# An antibody Fv against a Paenibacillaceae esterase

Target, an esterase from Paenibacillaceae: MSNSFEELAEQAQATFWGYVGFELEQLSEASATISLQLQPHHLNLLGIVHGGVFMTMLDNAMGLVIMHDPTLRAVTATMNTYFLTNISKGTIYCKAELLHRTKRTITMTASIYDDSNERLAYASGSYRLLT

Starting Fv, numbered sequentially along each chain: VH: QVQLVQSGAEVKKPGSSVKVSCKASGGSLSLVIISWVRQAPGQGLEWMGGILSTFGVINYAQKFQGRVTITADESTSTAYMELSSLRSEDTAVYYCARQLFRFGTITAMDIWGQGTMVTVSS VL: DIQMTQSPSTLSASVGDRVTITCRASQSIDDKLAWYQQKPGKAPKLLIYKASKLASGVPSRFSGSGSGTEFTLTISSLQPDDFATYYCQQYKKSPYTFGGGTKVEIK

Here is the predicted structure of the unmutated complex.
């Protein structure tokens, strides 16, 4: 195991999060923002951002809001994604917000924007609390 | 809102030890580095060390290695810094500060405690 | 350890002035640089992170730029509330070292 914060950070970056290249921009108990500098490997055969990249980004941003409370354990129950506008380069930002919480579920929303604050994708998600 | 609330001011004799507490009110120590920073009167800021208790990782600045002990109790959301073999040069305000640890990203110190004045005098 | 050299150490300015403070790292820290404001008797307050991002609630007259080894904090039009000491800090690699500070004083 690592003996430094940086070694542990490198091990954590060797996950899907790090492989895609996400960065954390803002986190609070009710919201999160992450970013991605688009690279050629994020694109599909048509040269626009792969829908799976959008879906992963939306899911990770919503998950960060849940993880802000480290006593919670949750799994994704459903996620409905709407792909609104294509993009091929630049930086994209995903903003997730807590919409509603019960004893057993958390309902989240998230949207992806470009540098001009134009909405590219949207999702609603439902997460089931395990604890 | 998360706040870092530190223990009160202390006056100590040379050769003794001081233990300063830092409680994360309204939050937890999970996936958080609690760093300790001191400031002698009229001087700049000096990082002493920090703890990421979720993974049991502690880092110390070399200058303080052997004299500082940093610990945490996740059940009370409280971190501690103990400095031993105190000298007059250790007279300073001691701050704790939060850095988030998320997916291998370590953030800047976004929340600071109010500071704890430690005065070492004979 | 990564040394942070901050200049100037003291700066005299008037309300409305454009103020520029520089910070140099002894090796590349990418964009892992923060700026803090500290007033006497108070804890430091985060102003800028990732070299150029404003922390929540920080006025837009504060801006940061730079990457690698050279960084700048700019206050576009100094206000009475801005007379304070400013510190840069790298958080690329522990120990998370600070610059020596810049005291901004009334001219």
């Amino acid at each position: 195991m690592s003996n430094s914060f940086e070694e542990l950070a490198e091990q954590a970056q060797a996950t899907f999060w790090g492989y895609v290249g996400f960065e954390l921009e803002q986190l609070s108990e009710a919201s999160a923002t992450i970013s991605l500098q688009l690279q050629p490997h994020h694109l599909n055969l048509l040269g626009i951002v792969h829908g799976g990249v959008f879906m992963t980004m939306l899911d990770n941003a919503m998950g960060l809001v849940i993880m802000h409370d480290p006593t919670l354990r949750a799994v994704t129950a459903t996620m409905n994604t709407y792909f609104l506008t294509n993009i091929s380069k630049g930086t994209i930002y995903c903003k997730a917000e807590l919409l509603h919480r019960t004893k057993r579920t958390i309902t989240m929303t998230a949207s992806i924007y470009d540098d001009s604050n134009e909405r590219l994708a949207y999702a609603s998600g439902s997460y089931r609390l395990l604890t | 809102q998360v706040q870092l609330v530190q223990s009160g001011a202390e006056v100590k004799k040379p050769g003794s030890s001081v233990k300063v507490s830092c409680k994360a009110s309204g939050g937890s120590l999970s996936l958080v580095i609690i760093s300790w920073v001191r400031q002698a009167p009229g001087q700049g800021l000096e990082w002493m060390g920090g703890i990421l208790s979720t993974f049991g990782v502690i880092n110390y600045a070399q200058k303080f290695q052997g004299r500082v002990t940093i610990t945490a109790d996740e059940s009370t959301s409280t971190a501690y810094m103990e400095l031993s073999s105190l000298r007059s040069e250790d007279t300073a305000v001691y701050y704790c500060a939060r850095q988030l640890f998320r997916f291998g990203t370590i953030t800047a110190m976004d929340i600071w405690g109010q500071g704890t004045m430690v005065t070492v005098s004979s | 350890d990564i040394q942070m050299t901050q200049s100037p150490s003291t700066l005299s300015a008037s309300v409305g002035d454009r103020v520029t403070i520089t910070c140099r790292a002894s090796q590349s820290i990418d964009d892992k640089l923060a700026w803090y404001q500290q007033k006497p008797g108070k804890a430091p307050k985060l102003l800028i992170y990732k070299a150029s991002k404003l922390a929540s609630g920080v006025p837009s007259r504060f801006s940061g730029s730079g990457s690698g080894t050279e960084f700048t904090l700019t206050i576009s039009s100094l206000q009475p509330d801005d007379f304070a000491t400013y510190y840069c800090q790298q958080y690329k690699k522990s120990p998370y070292t600070f610059g020596g500070g810049t005291k901004v004083e009334i001219k």

All structures and effects on binding described here are a model's predictions, not measurements.

## CDR-H3 and the site around target Phe5

The first step changes VH arginine 102 to leucine, which is predicted to improve binding. In CDR-H3, Arg102 lay against target Leu24, Leu27 and Leu64; the leucine rests on Leu64 and Met67. These neighbours are all hydrophobic, so an uncharged side chain probably suits them better. Although VH Ser30 loses contact with target Pro70, this design becomes the parent for the next step.

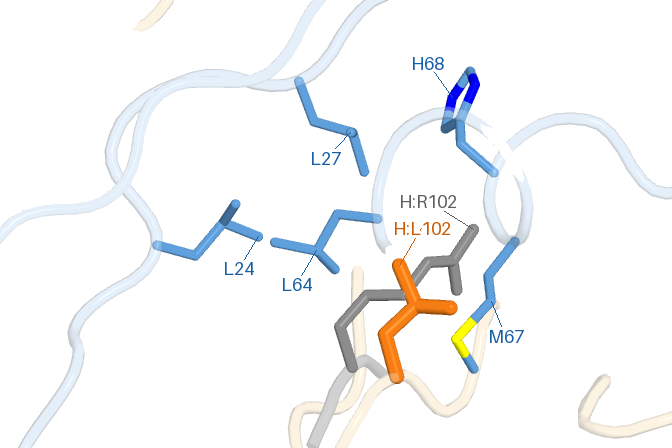
VH arginine 102 to leucine, with the old side chain gray, the new one orange, and target residues including Leu24, Leu27, Leu64 and Met67 blue. Throughout, dashed lines are the polar contacts of just the one model drawn; a bond that most other predictions lack is treated as absent in the text.

Changing VH isoleucine 33 to arginine together with VH valine 57 to tyrosine is predicted to impair binding severely. Both original residues touched target Phe5, with Val57 also reaching Ser4, and the model cannot reliably place the new design. Charge or bulk beside the phenyl ring may be responsible, but the replacements cannot be judged separately. The parent stays.

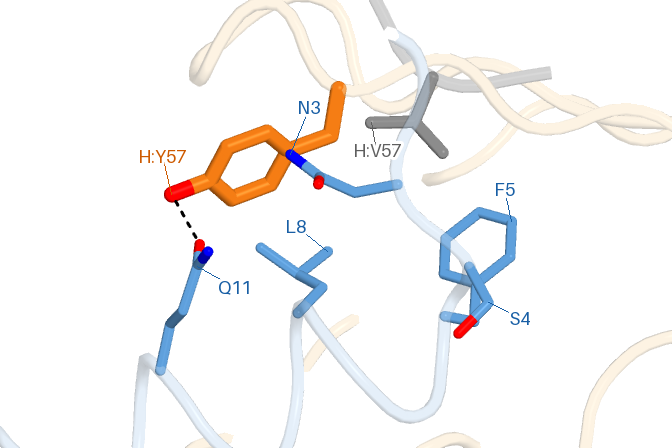
VH valine 57 to tyrosine, near target Ser4, Phe5 and Leu8.

Back in CDR-H3, VH phenylalanine 101 to isoleucine is predicted to impair binding and is dropped. The ring covered Leu8 and Ala9 on a target helix, whereas the variant has no dependable pose. Since both residues are hydrophobic, size and shape seem to matter here.

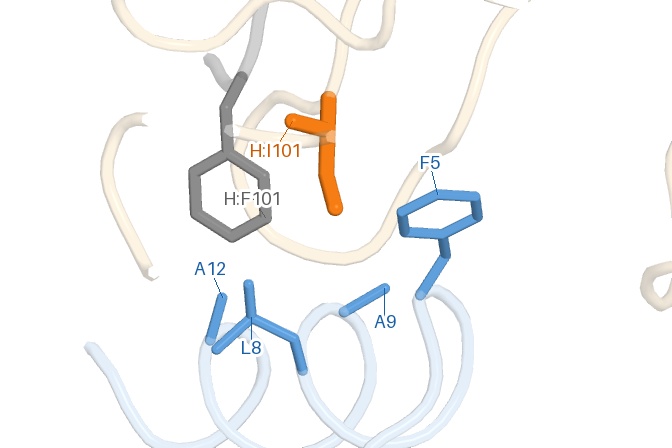
VH phenylalanine 101 to isoleucine, beside target Leu8 and Ala9.

Pairing VH leucine 102 to valine with VH phenylalanine 103 to leucine leaves predicted binding about the same. Val102 trades target Met67 for Leu24 and keeps Leu64. Leu103 also loses Met67, but still contacts Trp17 and Leu64, and its backbone hydrogen-bonds to Trp17 as well as Gln13. VH Leu31 picks up Met67, perhaps compensating, while VL Lys93 leaves target Glu6. Neither replacement is kept.

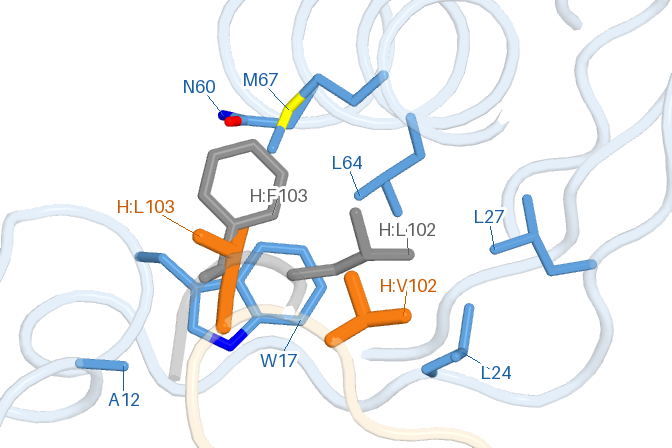
VH leucine 102 to valine and phenylalanine 103 to leucine, among target Trp17, Leu24, Leu64 and Met67.

## CDR-H2 and the middle of CDR-H3

VH isoleucine 58 to arginine has little predicted effect on binding and is set aside. This CDR-H2 position had no consistent contact, and the arginine only grazes target Ser2 and Asn3.

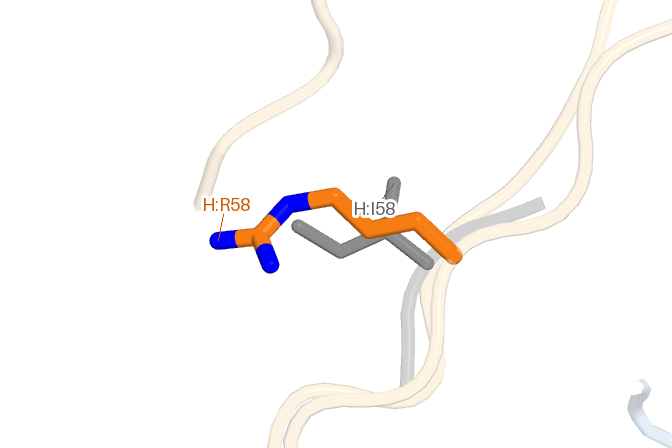
VH isoleucine 58 to arginine, with no target residue near enough to draw.

With VH phenylalanine 103 to tyrosine, binding is predicted to improve. The ring keeps its contacts with target Trp17, Leu64 and Met67, and the backbone still bonds to Gln13. Tyrosine additionally touches Asn60 and hydrogen-bonds to it, suggesting that its hydroxyl finds a polar partner at the edge of a hydrophobic patch. This is the new parent.

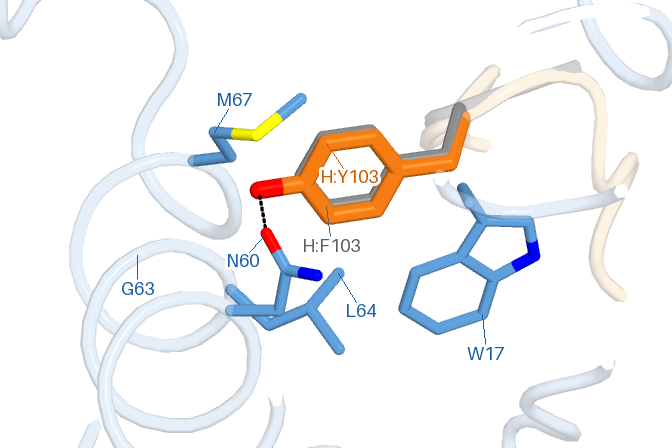
VH phenylalanine 103 to tyrosine, among target Trp17, Asn60, Leu64 and Met67.

Replacing VH leucine 100 with glutamine makes no clear difference to predicted binding. Leucine now leans on target His68; glutamine preserves that contact and hydrogen-bonds to the histidine's side chain and backbone. Such bonds may only repay the cost of taking an amide out of water. The parent retains leucine.

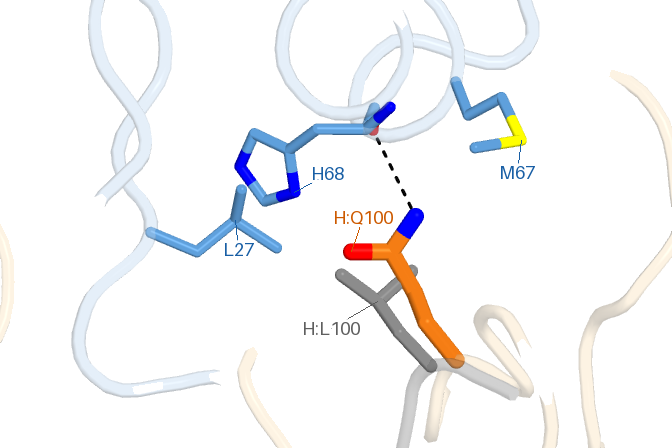
VH leucine 100 to glutamine, near target Met67 and His68.

Predicted binding is essentially unchanged by VH phenylalanine 55 to tyrosine, which is not adopted. Either ring lies on target Leu8 from CDR-H2, and the added hydroxyl finds no partner on the target.

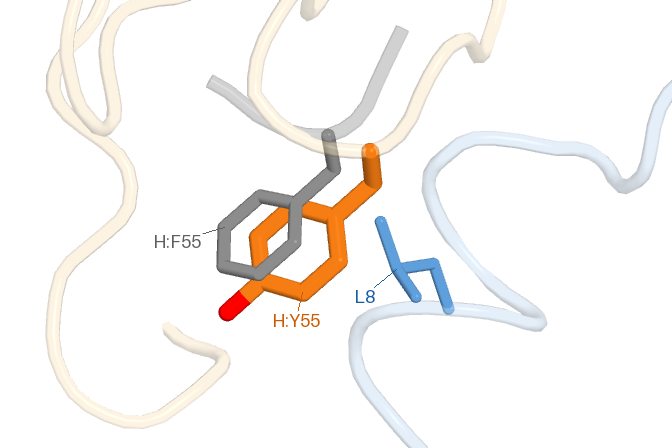
VH phenylalanine 55 to tyrosine, beside target Leu8.

Together, VH asparagine 59 to arginine and VH phenylalanine 101 to serine are predicted to impair binding. Arg59 still touches target Ser4 and Phe5 but lacks asparagine's hydrogen bonds to the Asn3 and Phe5 backbone. Ser101 gives up Leu8 and Ala9. The Fv shifts, gaining contacts with target Ser28, Glu29 and His68 while CDR-H3 loses some of its hold on Gln13, Met67 and His68. Losing the ring is a plausible cause, given the isoleucine result, though Arg59 may contribute. Both are discarded.

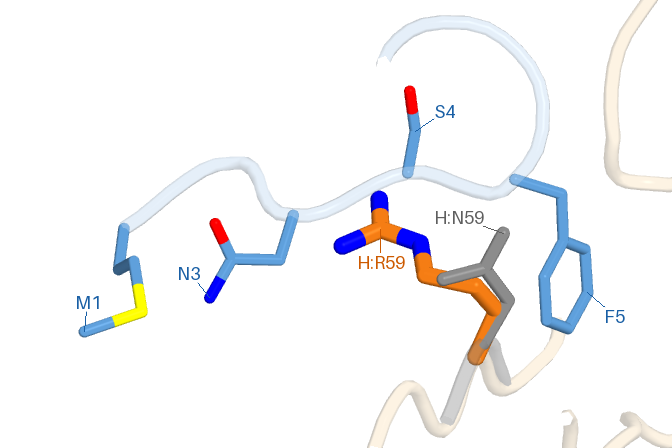
VH asparagine 59 to arginine near target Asn3, Ser4 and Phe5, with the old binder laid onto the new pose.

VH isoleucine 58 to leucine is predicted to leave binding much as it was, so the parent stands. Both side chains merely brush target Asn3. Neighbouring VH Asn59 loses its bond to the Asn3 backbone at no evident cost.

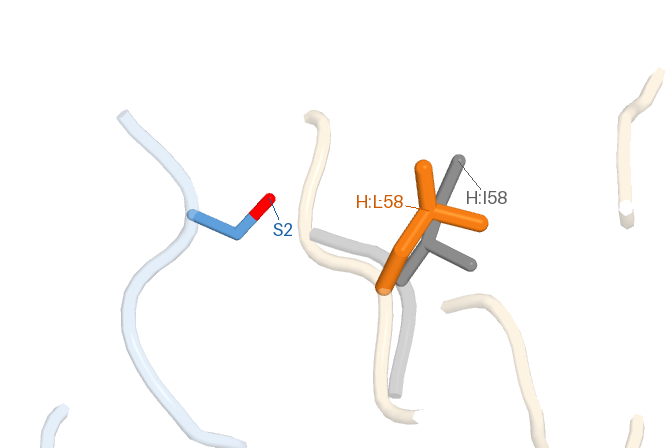
VH isoleucine 58 to leucine, near target Ser2.

The next step combines VH tyrosine 103 to isoleucine with VH aspartate 110 to glutamine and is predicted to impair binding. Ile103 keeps target Gln13, Trp17 and Met67 but loses Asn60 and Leu64. Gln110 gives up a faint contact with His68, and VL Lys50 gains a bond to the target Leu24 backbone. The shorter reach at VH 103 is the likelier cause, though it is not isolated. Neither change carries forward.

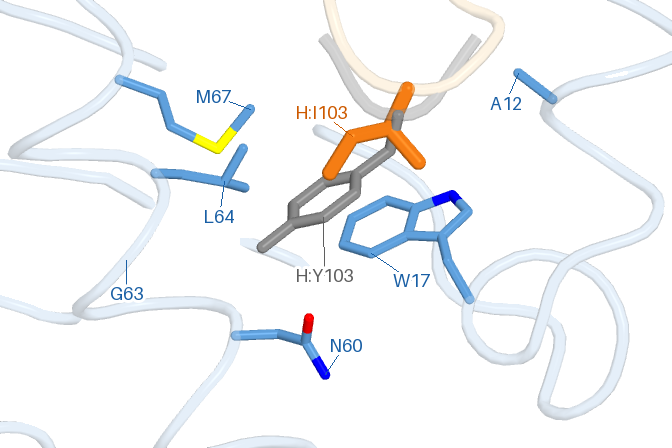
VH tyrosine 103 to isoleucine, among target Trp17, Asn60, Leu64 and Met67.

## The VL edge and the CDR-H3 backbone

In CDR-L2, VL serine 56 to aspartate is predicted to improve binding and enters the parent. Serine made no lasting contact, while aspartate meets target Ser28 and hydrogen-bonds to the Glu29 backbone. A carboxylate readily accepts a bond from a backbone NH, which may outweigh repulsion from the glutamate side chain.

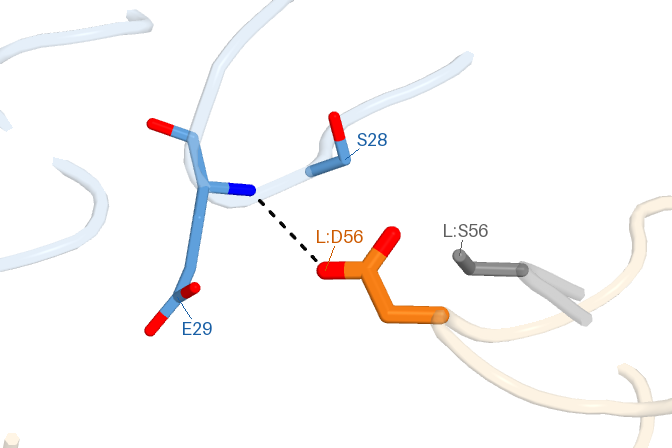
VL serine 56 to aspartate, beside target Ser28 and Glu29.

VH glycine 104 to proline is predicted to impair binding sharply and is rejected. Glycine only skimmed target Ala9, Ala12 and Gln13; proline presses on these and on Trp17. Elsewhere, VH Leu52 loses target Leu8, VH Tyr103 loses its packing against Asn60, and VL Tyr49 loses its bond to the Leu27 backbone. Proline's bulk and restricted backbone probably disturb how the loop sits, so added contact need not mean better fit.

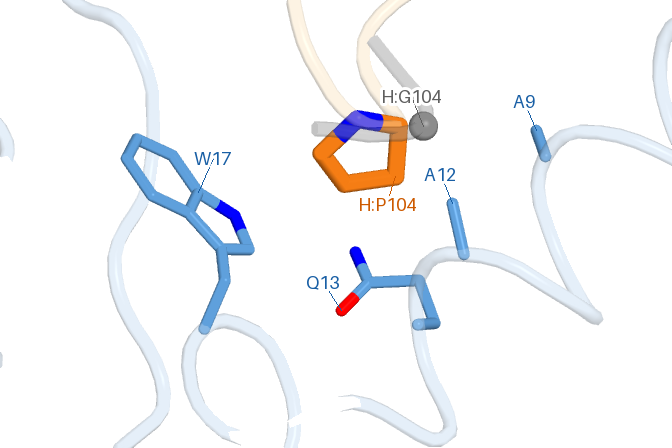
VH glycine 104 to proline, facing target Ala9, Ala12, Gln13 and Trp17.

For VL lysine 32 to arginine, in CDR-L1, the prediction is no appreciable change in binding. Lysine had no regular partner, and arginine only just reaches target Glu23. VH Arg98 loses a bond to the target His68 backbone, and VH Tyr103 packs less against Asn60. The parent keeps lysine.

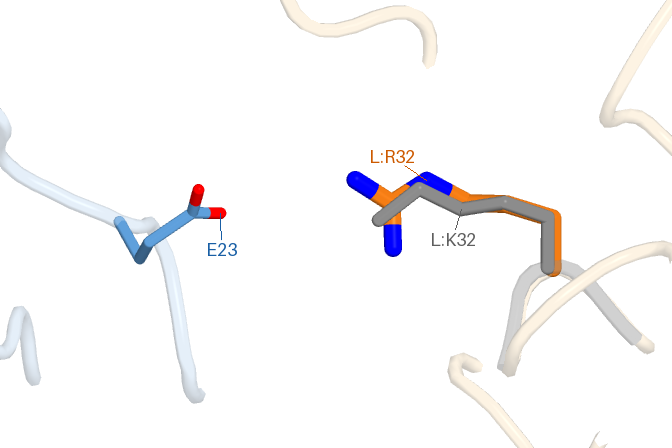
VL lysine 32 to arginine, near target Glu23.

## CDR-H1 and the neighbouring VH loops

VH glycine 27 to glutamine plus VH asparagine 59 to methionine leaves predicted binding about level. Gln27 exchanges a marginal contact with target Thr71 for packing against Pro70. Met59 stays on Ser4 and Phe5 without asparagine's hydrogen bonds, and VH Arg98 again loses its bond to target His68. The Asn59 bonds may be dispensable, or Gln27 may offset their loss. The pair is not retained.

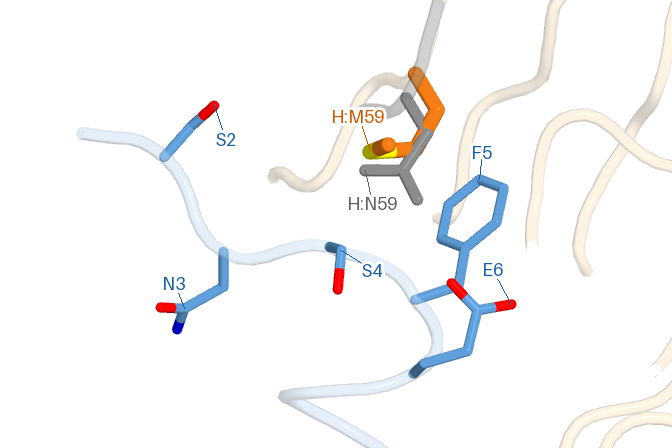
VH asparagine 59 to methionine, near target Asn3, Ser4 and Phe5.

Changing VH phenylalanine 101 to tyrosine is predicted to impair binding, so phenylalanine stays. Tyrosine still touches target Leu8 and hydrogen-bonds to its backbone, but loses Ala9, while VH Leu52 loses Leu8. Alongside the isoleucine and serine variants, this suggests a site fitted closely to a plain phenyl ring.

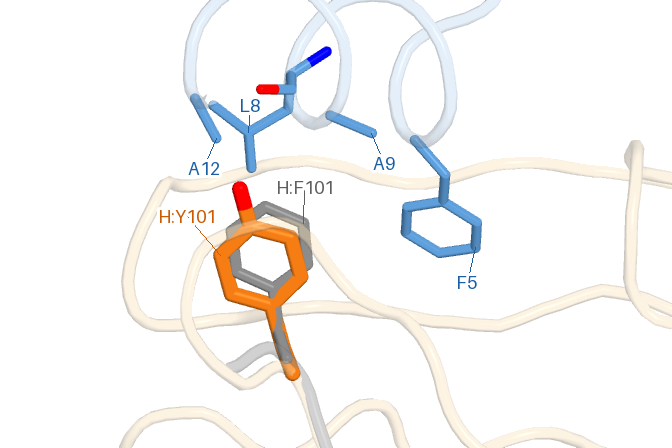
VH phenylalanine 101 to tyrosine, beside target Leu8 and Ala9.

Combining VH glycine 26 to phenylalanine with VH leucine 100 to glutamine is predicted to improve binding, and both are kept. Phe26 has no persistent target contact, where glycine grazed Thr71. Gln100 retains leucine's contact with target His68 and adds hydrogen bonds to that residue and the Met67 backbone. Glutamine alone was neutral in an earlier parent, and the contacts reveal no role for Phe26, so neither can take sole credit.

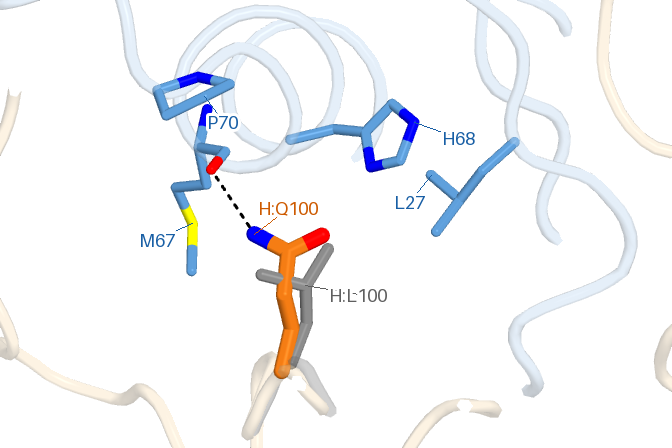
VH leucine 100 to glutamine, near target Met67, His68 and Pro70.

## The whole interface

This last design is the best overall, with a confidently modelled interface and predicted binding far better than at the start. It carries VH Phe26, Gln100, Leu102 and Tyr103, and VL Asp56.

Final sequence: VH: QVQLVQSGAEVKKPGSSVKVSCKASFGSLSLVIISWVRQAPGQGLEWMGGILSTFGVINYAQKFQGRVTITADESTSTAYMELSSLRSEDTAVYYCARQQFLYGTITAMDIWGQGTMVTVSS VL: DIQMTQSPSTLSASVGDRVTITCRASQSIDDKLAWYQQKPGKAPKLLIYKASKLADGVPSRFSGSGSGTEFTLTISSLQPDDFATYYCQQYKKSPYTFGGGTKVEIK

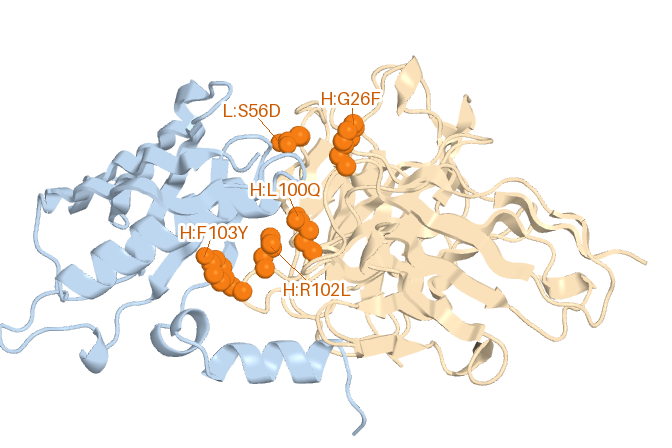
The final complex, with the target pale blue, the binder pale orange and side chains that differ from the start as orange spheres.

The predictions favor a hydrophobic centre supplied by CDR-H3: phenylalanine at VH 101 against target Leu8 and Ala9, an aliphatic residue such as leucine at VH 102 against Leu64 and Met67, and tyrosine at VH 103 spanning Trp17, Asn60, Leu64 and Met67. The tyrosine's packing persists in the final model, although its hydrogen bonds do not. Target Phe5 remains surrounded by VH Ile33, Leu52, Val57, Asn59 and Ile106, and by VL Tyr96.

Around that centre, polar partners fit: VL Asp56 at the target Glu29 backbone and, less certainly, VH Gln100 at His68. VL Ser94 and Tyr96 hydrogen-bond to target Glu6, and VL Lys50 forms a salt bridge with Glu25, though these positions are untested. The replacements tried at VH 55, VH 58 and VL 32 matter little.

The predictions argue against proline in place of VH Gly104, arginine at VH 102, the combination of VH Arg33 and Tyr57 beside target Phe5, and giving up VH Phe101, even for tyrosine.